User: The target is a (2Fe-2S) ferredoxin from Pseudobacteriovorax antillogorgiicola.

Target sequence: MKASGPMLETKFQALGHVIICQGCCCGQVKDGNPEVPLTYLRKEWIKHRLFRWFHLSISECLGPCDLPNVISITTNNQNWYFGKLQVHDYHLLVSWLVSCKKTGQLKPLPSSLMELSMKRFRSLD

Starting minibinder: GVDVEEVRKKYKLVEVFSIDGKEPVFDENSTAPLAEDAFGNPELVYLHRDKDGKIHMFVFLLKPQ

The predicted pose of the binder on its target:
Amino acid sequence: MKASGPMLETKFQALGHVIICQGCCCGQVKDGNPEVPLTYLRKEWIKHRLFRWFHLSISECLGPCDLPNVISITTNNQNWYFGKLQVHDYHLLVSWLVSCKKTGQLKPLPSSLMELSMKRFRSLD
Amino acid sequence: GVDVEEVRKKYKLVEVFSIDGKEPVFDENSTAPLAEDAFGNPELVYLHRDKDGKIHMFVFLLKPQ
């Protein structure tokens, strides 16, 4: 990891970064995978003004194409990858994001979403 | 993912930010997915795993050259 010199400040600090996979296998209904409700996600991000609290990236393939549908969530000190999301899991995600915004704090992720977590990276020895 | 050097041929990376404020580190094998933000603006999302295993996430806004 490369650290720069004095840390820059921004008035636009976020709680986290949410990456929604839409590509490769994710969202491919013709292949039997759940749709990714992109219109709903974009609308909710704007409606609830989540974009100052959580940056949204709607991304091409994130790598683990054997577990569609995939998302990633990154905060200051943690990163999660979740797989096998169904449409209702995206609704649950939005509810969690709204809840975090309301309090200005990261709340624990819902247990049903945590059950979809995956080990994305090899352990370092 | 896409080769970051190939993206630089077509796009100017005009704004870089990261949640933890660190500068991105590219190596010769760096790849990153193309993405869009909530408003449809194109970006490049880059993940870097440091020697301690911590994940750093960087977002680059893209402008056509």

All structures and outcomes here are computed predictions rather than measurements. Does A38V+V45L+I55V give the binder better affinity?

Model: No, predicted affinity is poorer, so the start remains the working design. The binder's loop residue A38 nestles against target W45 and L56, while its strand residues V45 and I55 meet target H17 and N79/F121, respectively. The variant cannot be placed reliably. Valine may crowd the alanine's site, but the edits are not tested separately.

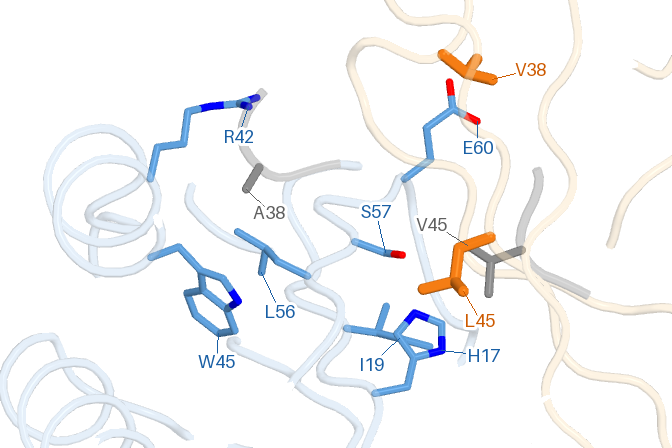
A38V and V45L are laid onto the earlier pose near target H17, W45 and L56, with old side chains gray, new ones orange and target residues blue. Only one of the repeated predictions is pictured each time, with dashes for its possible hydrogen bonds; the text goes by what most predictions agree on, which may be fewer bonds.

User: How does F17M+E43L alter recognition of the target?

Model: Predicted recognition worsens, and the pair is dropped. Binder F17 only grazes target H55, but E43, on the third strand, hydrogen-bonds to target H55 and S57. Leucine's side chain cannot make those bonds, which may explain why no dependable pose emerges.

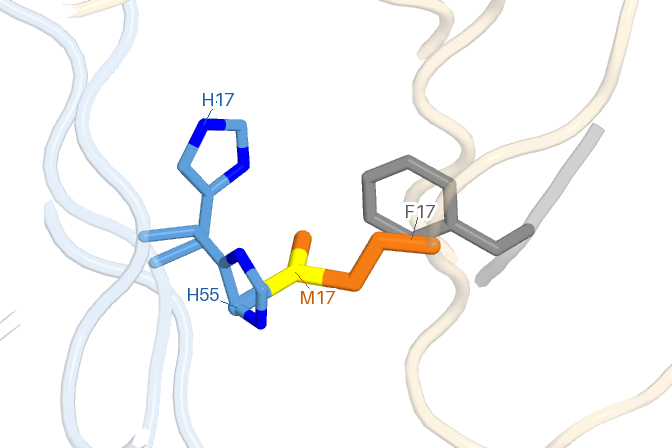
F17M is shown with target H17 and H55.

User: Is V25A+A35E likely to strengthen binding?

Model: No, it is predicted to weaken it, and neither edit stays. Binder V25 has no lasting target contact, while A35, on the second strand, rests against target S59. The new pose is uncertain, but glutamate might be too long here, or repelled by the target's nearby E60.

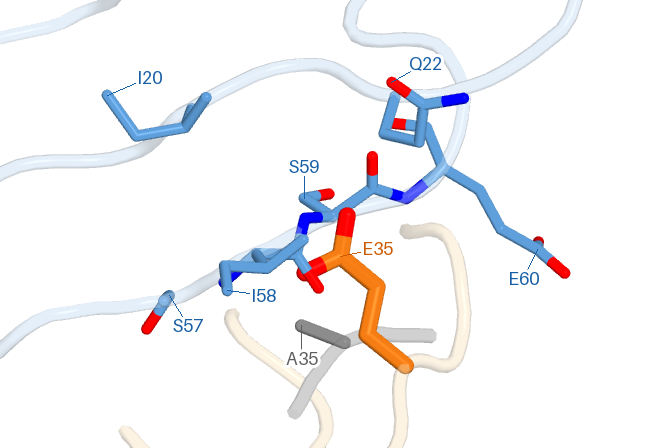
A35E is laid onto the earlier pose near target S59 and E60.

User: Does E36G+D52Q improve affinity?

Model: No, computed affinity falls, so the pair is discarded. Binder E36 forms a salt bridge with target R42 and pairs backbone to backbone with target I58, whereas D52 just brushes target L124. Glycine removes the charge and may loosen the strand, though the variant's placement is too doubtful to confirm this.

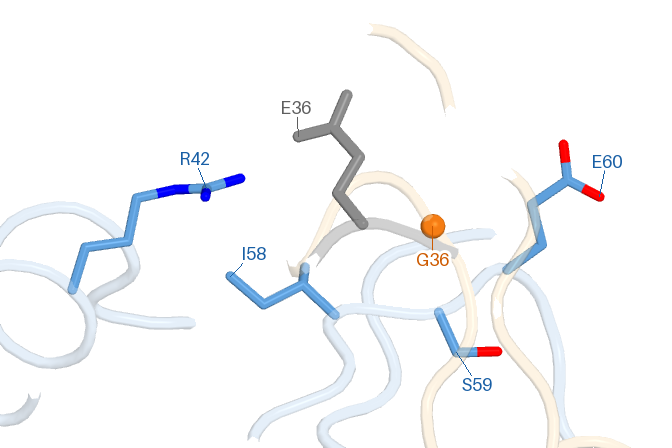
E36G is laid onto the earlier pose near target R42 and I58.

User: What does L34Q+A35N do to recognition?

Model: Modelled recognition worsens, leaving the working design unchanged. Binder L34 lies against target E60 and hydrogen-bonds to it through the backbone, next to A35 on target S59. Polar amides could fit this paired strand edge less well, but there is no trustworthy new pose to check.

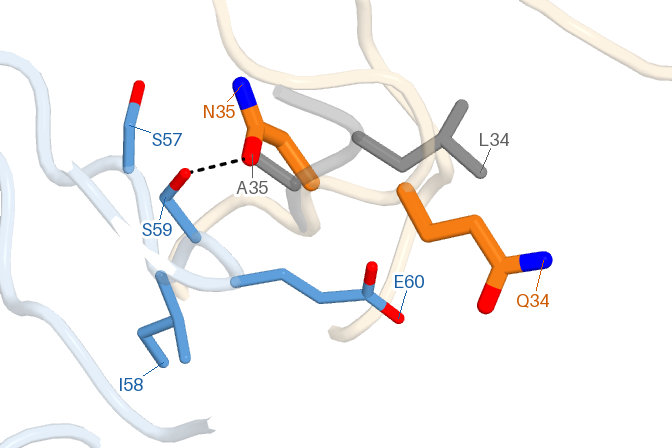
L34Q and A35N are shown with target S57 through E60.

User: Should E36Y+F39I strengthen binding?

Model: No, weaker binding is expected, and the pair is set aside. Tyrosine cannot reproduce binder E36's salt bridge to target R42, and isoleucine offers less surface than the F39 ring, which covers target I46 and F51. Either could matter, as the variant's position is unresolved.

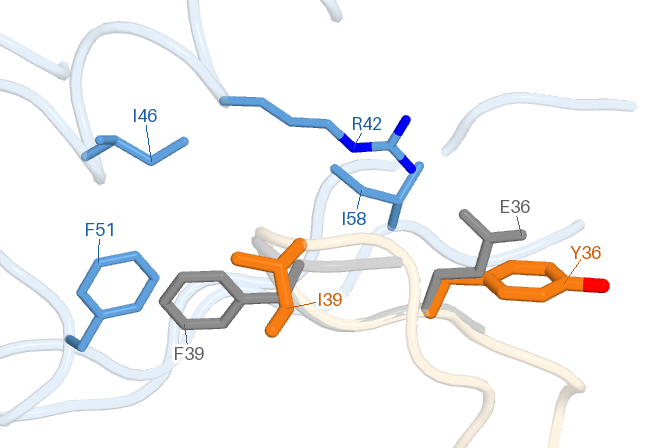
E36Y and F39I are shown with target R42, I46, F51 and I58.

User: Does D37G+V59Q give better affinity?

Model: No, predicted affinity is poorer, so neither is kept. Binder D37 hydrogen-bonds to target R42 through its backbone, and V59 skims target H17, H55 and S57. Glycine retains that backbone but could make it too flexible. Without a credible pose, this remains a guess.

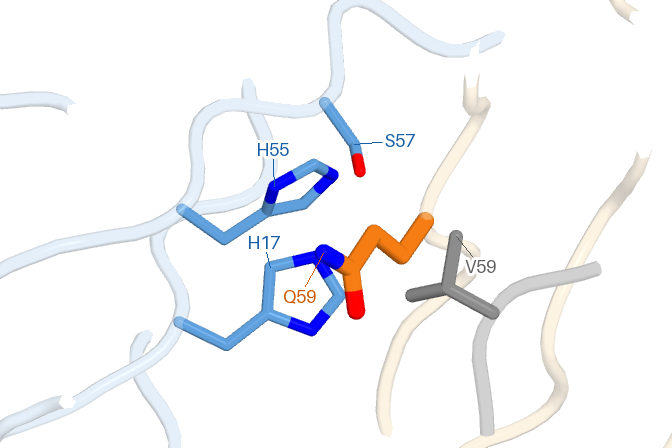
V59Q is laid onto the earlier pose near target H17, H55 and S57.

User: How does F17H+E23T+V59T affect recognition?

Model: It worsens in the prediction, and the start is still the working design. The original contacts are all faint: binder F17 with target H55, E23 with target K2 and S4, and V59 with target H17, H55 and S57. They do little to explain why the variant has no settled placement.

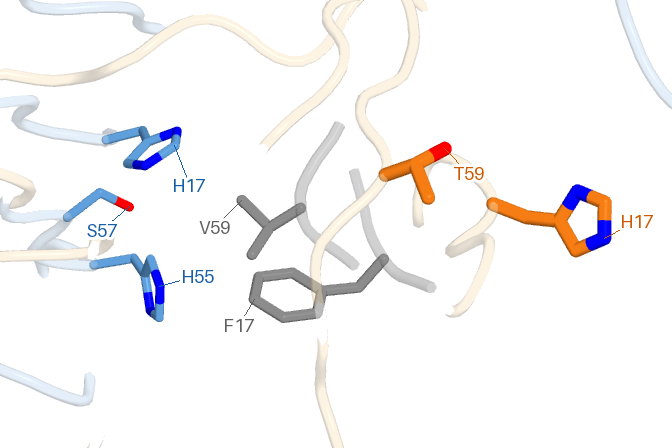
F17H and V59T are laid onto the earlier pose near target H17, H55 and S57.

User: Is D52N+M57S+P64E likely to strengthen binding?

Model: Yes, by a large predicted margin, and this becomes the working design. On the binder's fourth strand, M57 lies against target H17, I19 and T74. Serine gives up the I19 contact, keeps T74 and hydrogen-bonds to H17, so a small hydroxyl plausibly suits these polar neighbours. Binder N52 still grazes target L124, and position 64 has no steady contact before or after. Serine is the visible explanation, but its effect is not isolated.

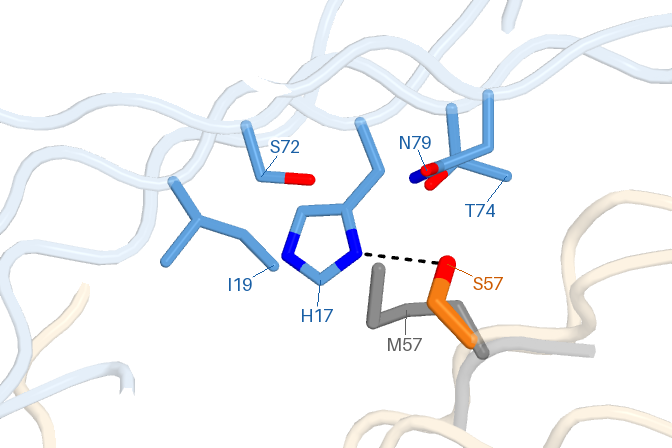
M57S is shown with target H17, I19 and T74.

User: Does L34K+N52F+K54Q raise affinity?

Model: No, computed affinity is far poorer, and the edits are dropped. They replace binder L34 beside target E60, N52 near target L124, and K54, which hydrogen-bonds to the backbone of target N76. Lysine might seem a natural partner for E60, but this combination yields no reliable pose.

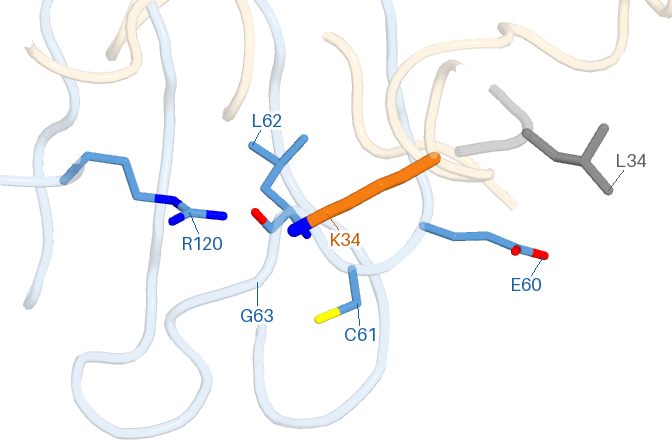
L34K is laid onto the earlier pose near target E60, C61 and L62.

User: How does S18Q+L34Q+G40L change recognition?

Model: Predicted recognition worsens sharply, so the working design stands. Binder S18 lightly touches target T75 and N76, G40 lightly touches target R42, and L34 again loses its nonpolar side chain beside target E60. Leucine could also strain a backbone shaped around glycine, though the new arrangement is unclear.

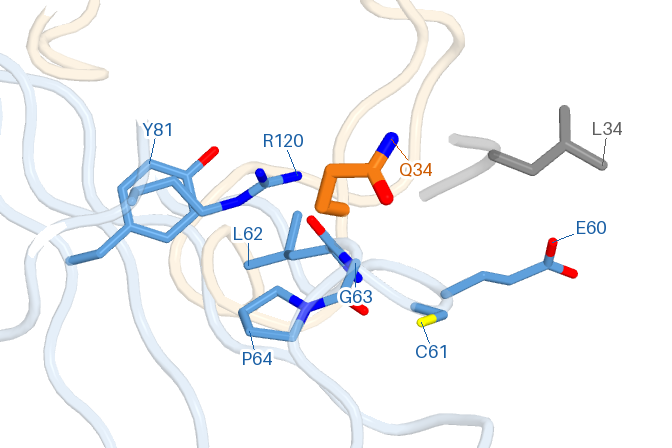
L34Q is laid onto the earlier pose near target E60, C61 and L62.

User: Would E36L+F39W+R49K strengthen binding?

Model: No, it is predicted to weaken it greatly and is not kept. Binder L36 preserves the backbone bond to target I58 but loses the salt bridge to target R42, and D37's bond to R42 also disappears. W39 still covers target I46 and F51. K49 retains target F121 but loses arginine's contact with L124 and its bond to the R122 backbone. Binder E43 and S57 gain contact with target H55 and H17, respectively, apparently too little to offset the lost polar bonds.

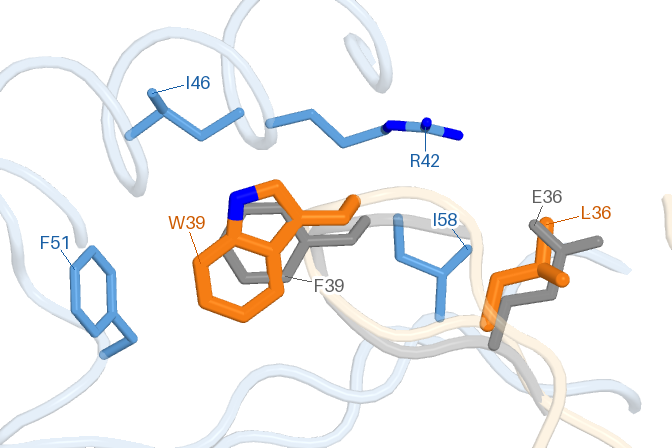
E36L and F39W are shown with target R42, I46, F51 and I58.

User: Does F17W+S18Y give better affinity?

Model: No, modelled affinity is poorer, and the pair is discarded. In the working design, binder F17 on the first strand lies against target A14, G16, H17 and H55. Tryptophan holds none of these, perhaps because it fits the site poorly. Y18 reaches target M7 instead of brushing T75 and N76, while binder V45 and S57 gain contact with target H17.

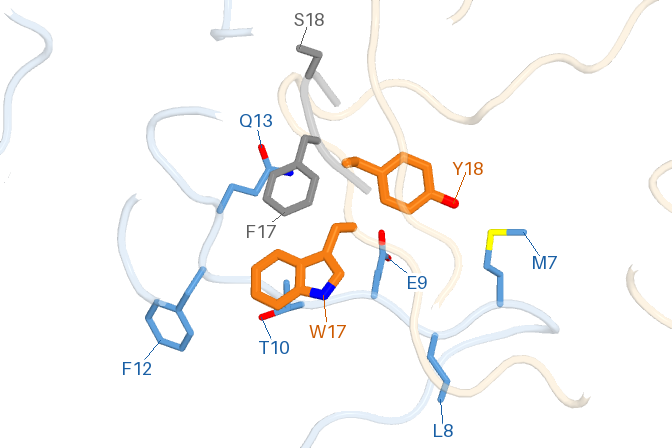
F17W and S18Y are shown near target M7, F12 and Q13, with the old binder laid onto the new pose.

User: What happens to recognition with I19S+G21K?

Model: Predicted recognition improves, making this the working design. Binder loop residue 19 goes from grazing target N76 to grazing T74, T75 and N76, while position 21 loses its faint contact with target M7. Elsewhere, binder D20 settles against target N76, and V45 and S57 against target H17. The benefit may be indirect, since neither new side chain makes a firm contact.

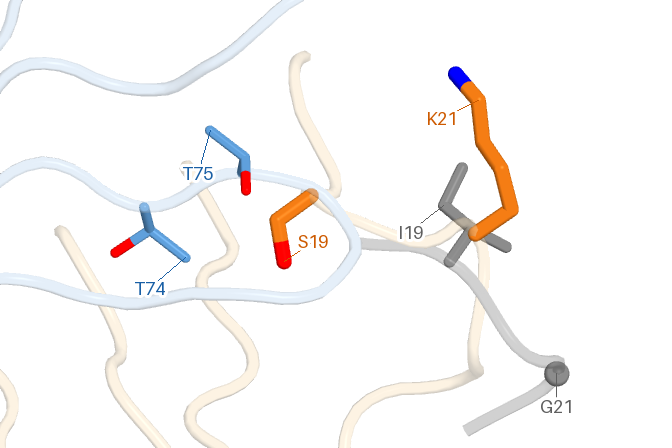
I19S and G21K are shown near target T74 and T75, with the old binder laid onto the new pose.

User: Is A38I+E43N likely to strengthen binding?

Model: No, much weaker binding is expected, and neither stays. Binder A38 sits by target W45 and L56, its backbone bonded to target R42, and isoleucine may crowd it. Asparagine may be too short for binder E43's bonds to target H55 and S57. The variant cannot be positioned well enough to tell.

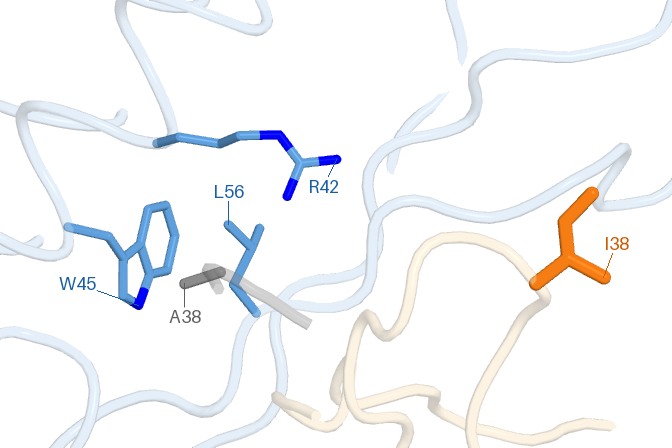
A38I is laid onto the earlier pose near target R42, W45 and L56.

User: Does S19I+Y46L improve affinity?

Model: Yes, predicted affinity is better, and both edits enter the working design. Where serine made only light contact, the restored binder I19 lies against target G16, T74 and T75 and bonds through its backbone to target Q13. Binder L34 gains contact with target E60, although the binder's F17, D20 and R49 lose their links to target G16, N76 and R122, respectively. Position 46 has no steady target contact either way, but isoleucine made only faint contact before round 14, so Y46L or K21 may help seat the loop.

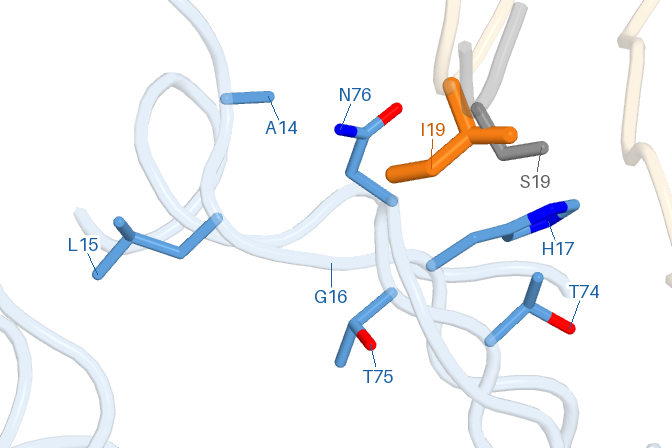
S19I is shown with target G16, T74 and T75.

User: How does A38Q+S57V alter recognition?

Model: It worsens greatly in the prediction, so the pair is dropped. Binder Q38 adds contacts with target W45 and F51 and bonds to the L56 backbone, but loses alanine's backbone bond to target R42. V57 keeps target T74 but loses H17, having no hydroxyl to bond with it. Binder F17 and I55 gain target G16 and F121, respectively, while I19 loses target Q13, G16 and T74. The new contacts seem to cost more valuable ones.

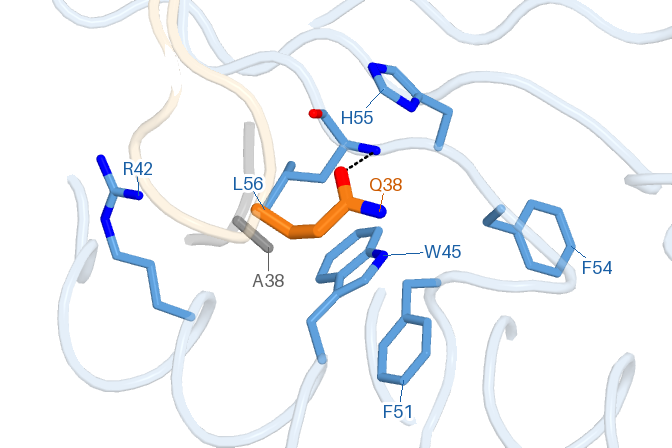
A38Q is shown with target R42, W45, F51 and L56.

User: Is G1Y+L34Y likely to strengthen binding?

Model: No, it is predicted to weaken it, and the working design is unchanged. Binder Y34 keeps both leucine's backbone bond and its side-chain contact with target E60, while position 1 grazes target G63 instead of C61. These contacts do not explain the decline.

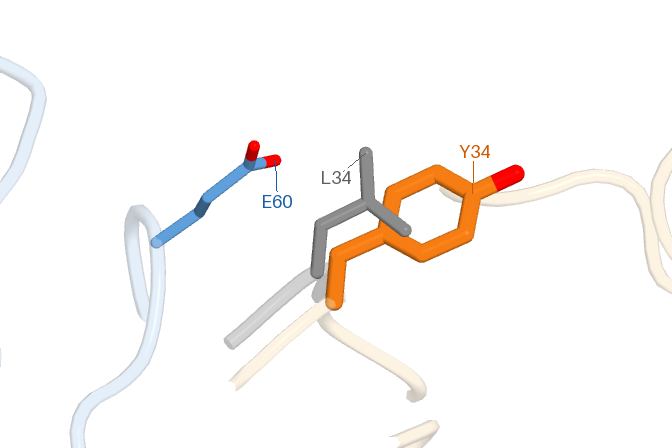
L34Y is shown with target E60.

User: Which design is best overall, and what does this target want from a binder?

Model: The round 16 design is best, with a confidently modelled interface and far better predicted binding than the start. It carries G21K, Y46L, D52N, M57S and P64E.

Final sequence: GVDVEEVRKKYKLVEVFSIDKKEPVFDENSTAPLAEDAFGNPELVLLHRDKNGKIHSFVFLLKEQ

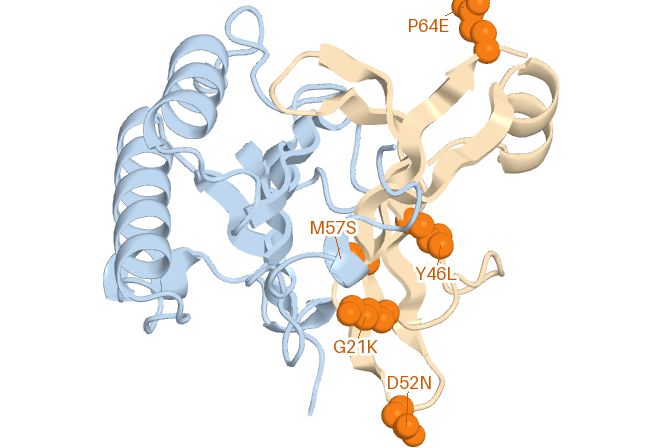
The final complex shows the target in pale blue and the binder in pale orange, with side chains that differ from the start as orange spheres.

The predictions favor a binder strand paired with target I58 and E60, with leucine at binder position 34, alanine at 35 and glutamate at 36 for the salt bridge to target R42. The backbones of binder D37 and A38 also hold R42, with a small side chain favored at 38 and phenylalanine at 39 covering target I46 and F51.

Across the binder's sheet, they favor polar partners for polar target residues: glutamate at 43 for H55 and S57, serine at 57 for H17, and lysine at 54 for the N76 backbone. Nonpolar contact comes from binder F17 against target A14, H17 and H55, and binder I19 against target G16, T74 and T75.

They disfavor removing the charge at binder 36 or 43, enlarging 35 or 38, and replacing F17, L34 or F39 with the residues tried. Because every round combines edits, these preferences are inferences rather than isolated effects.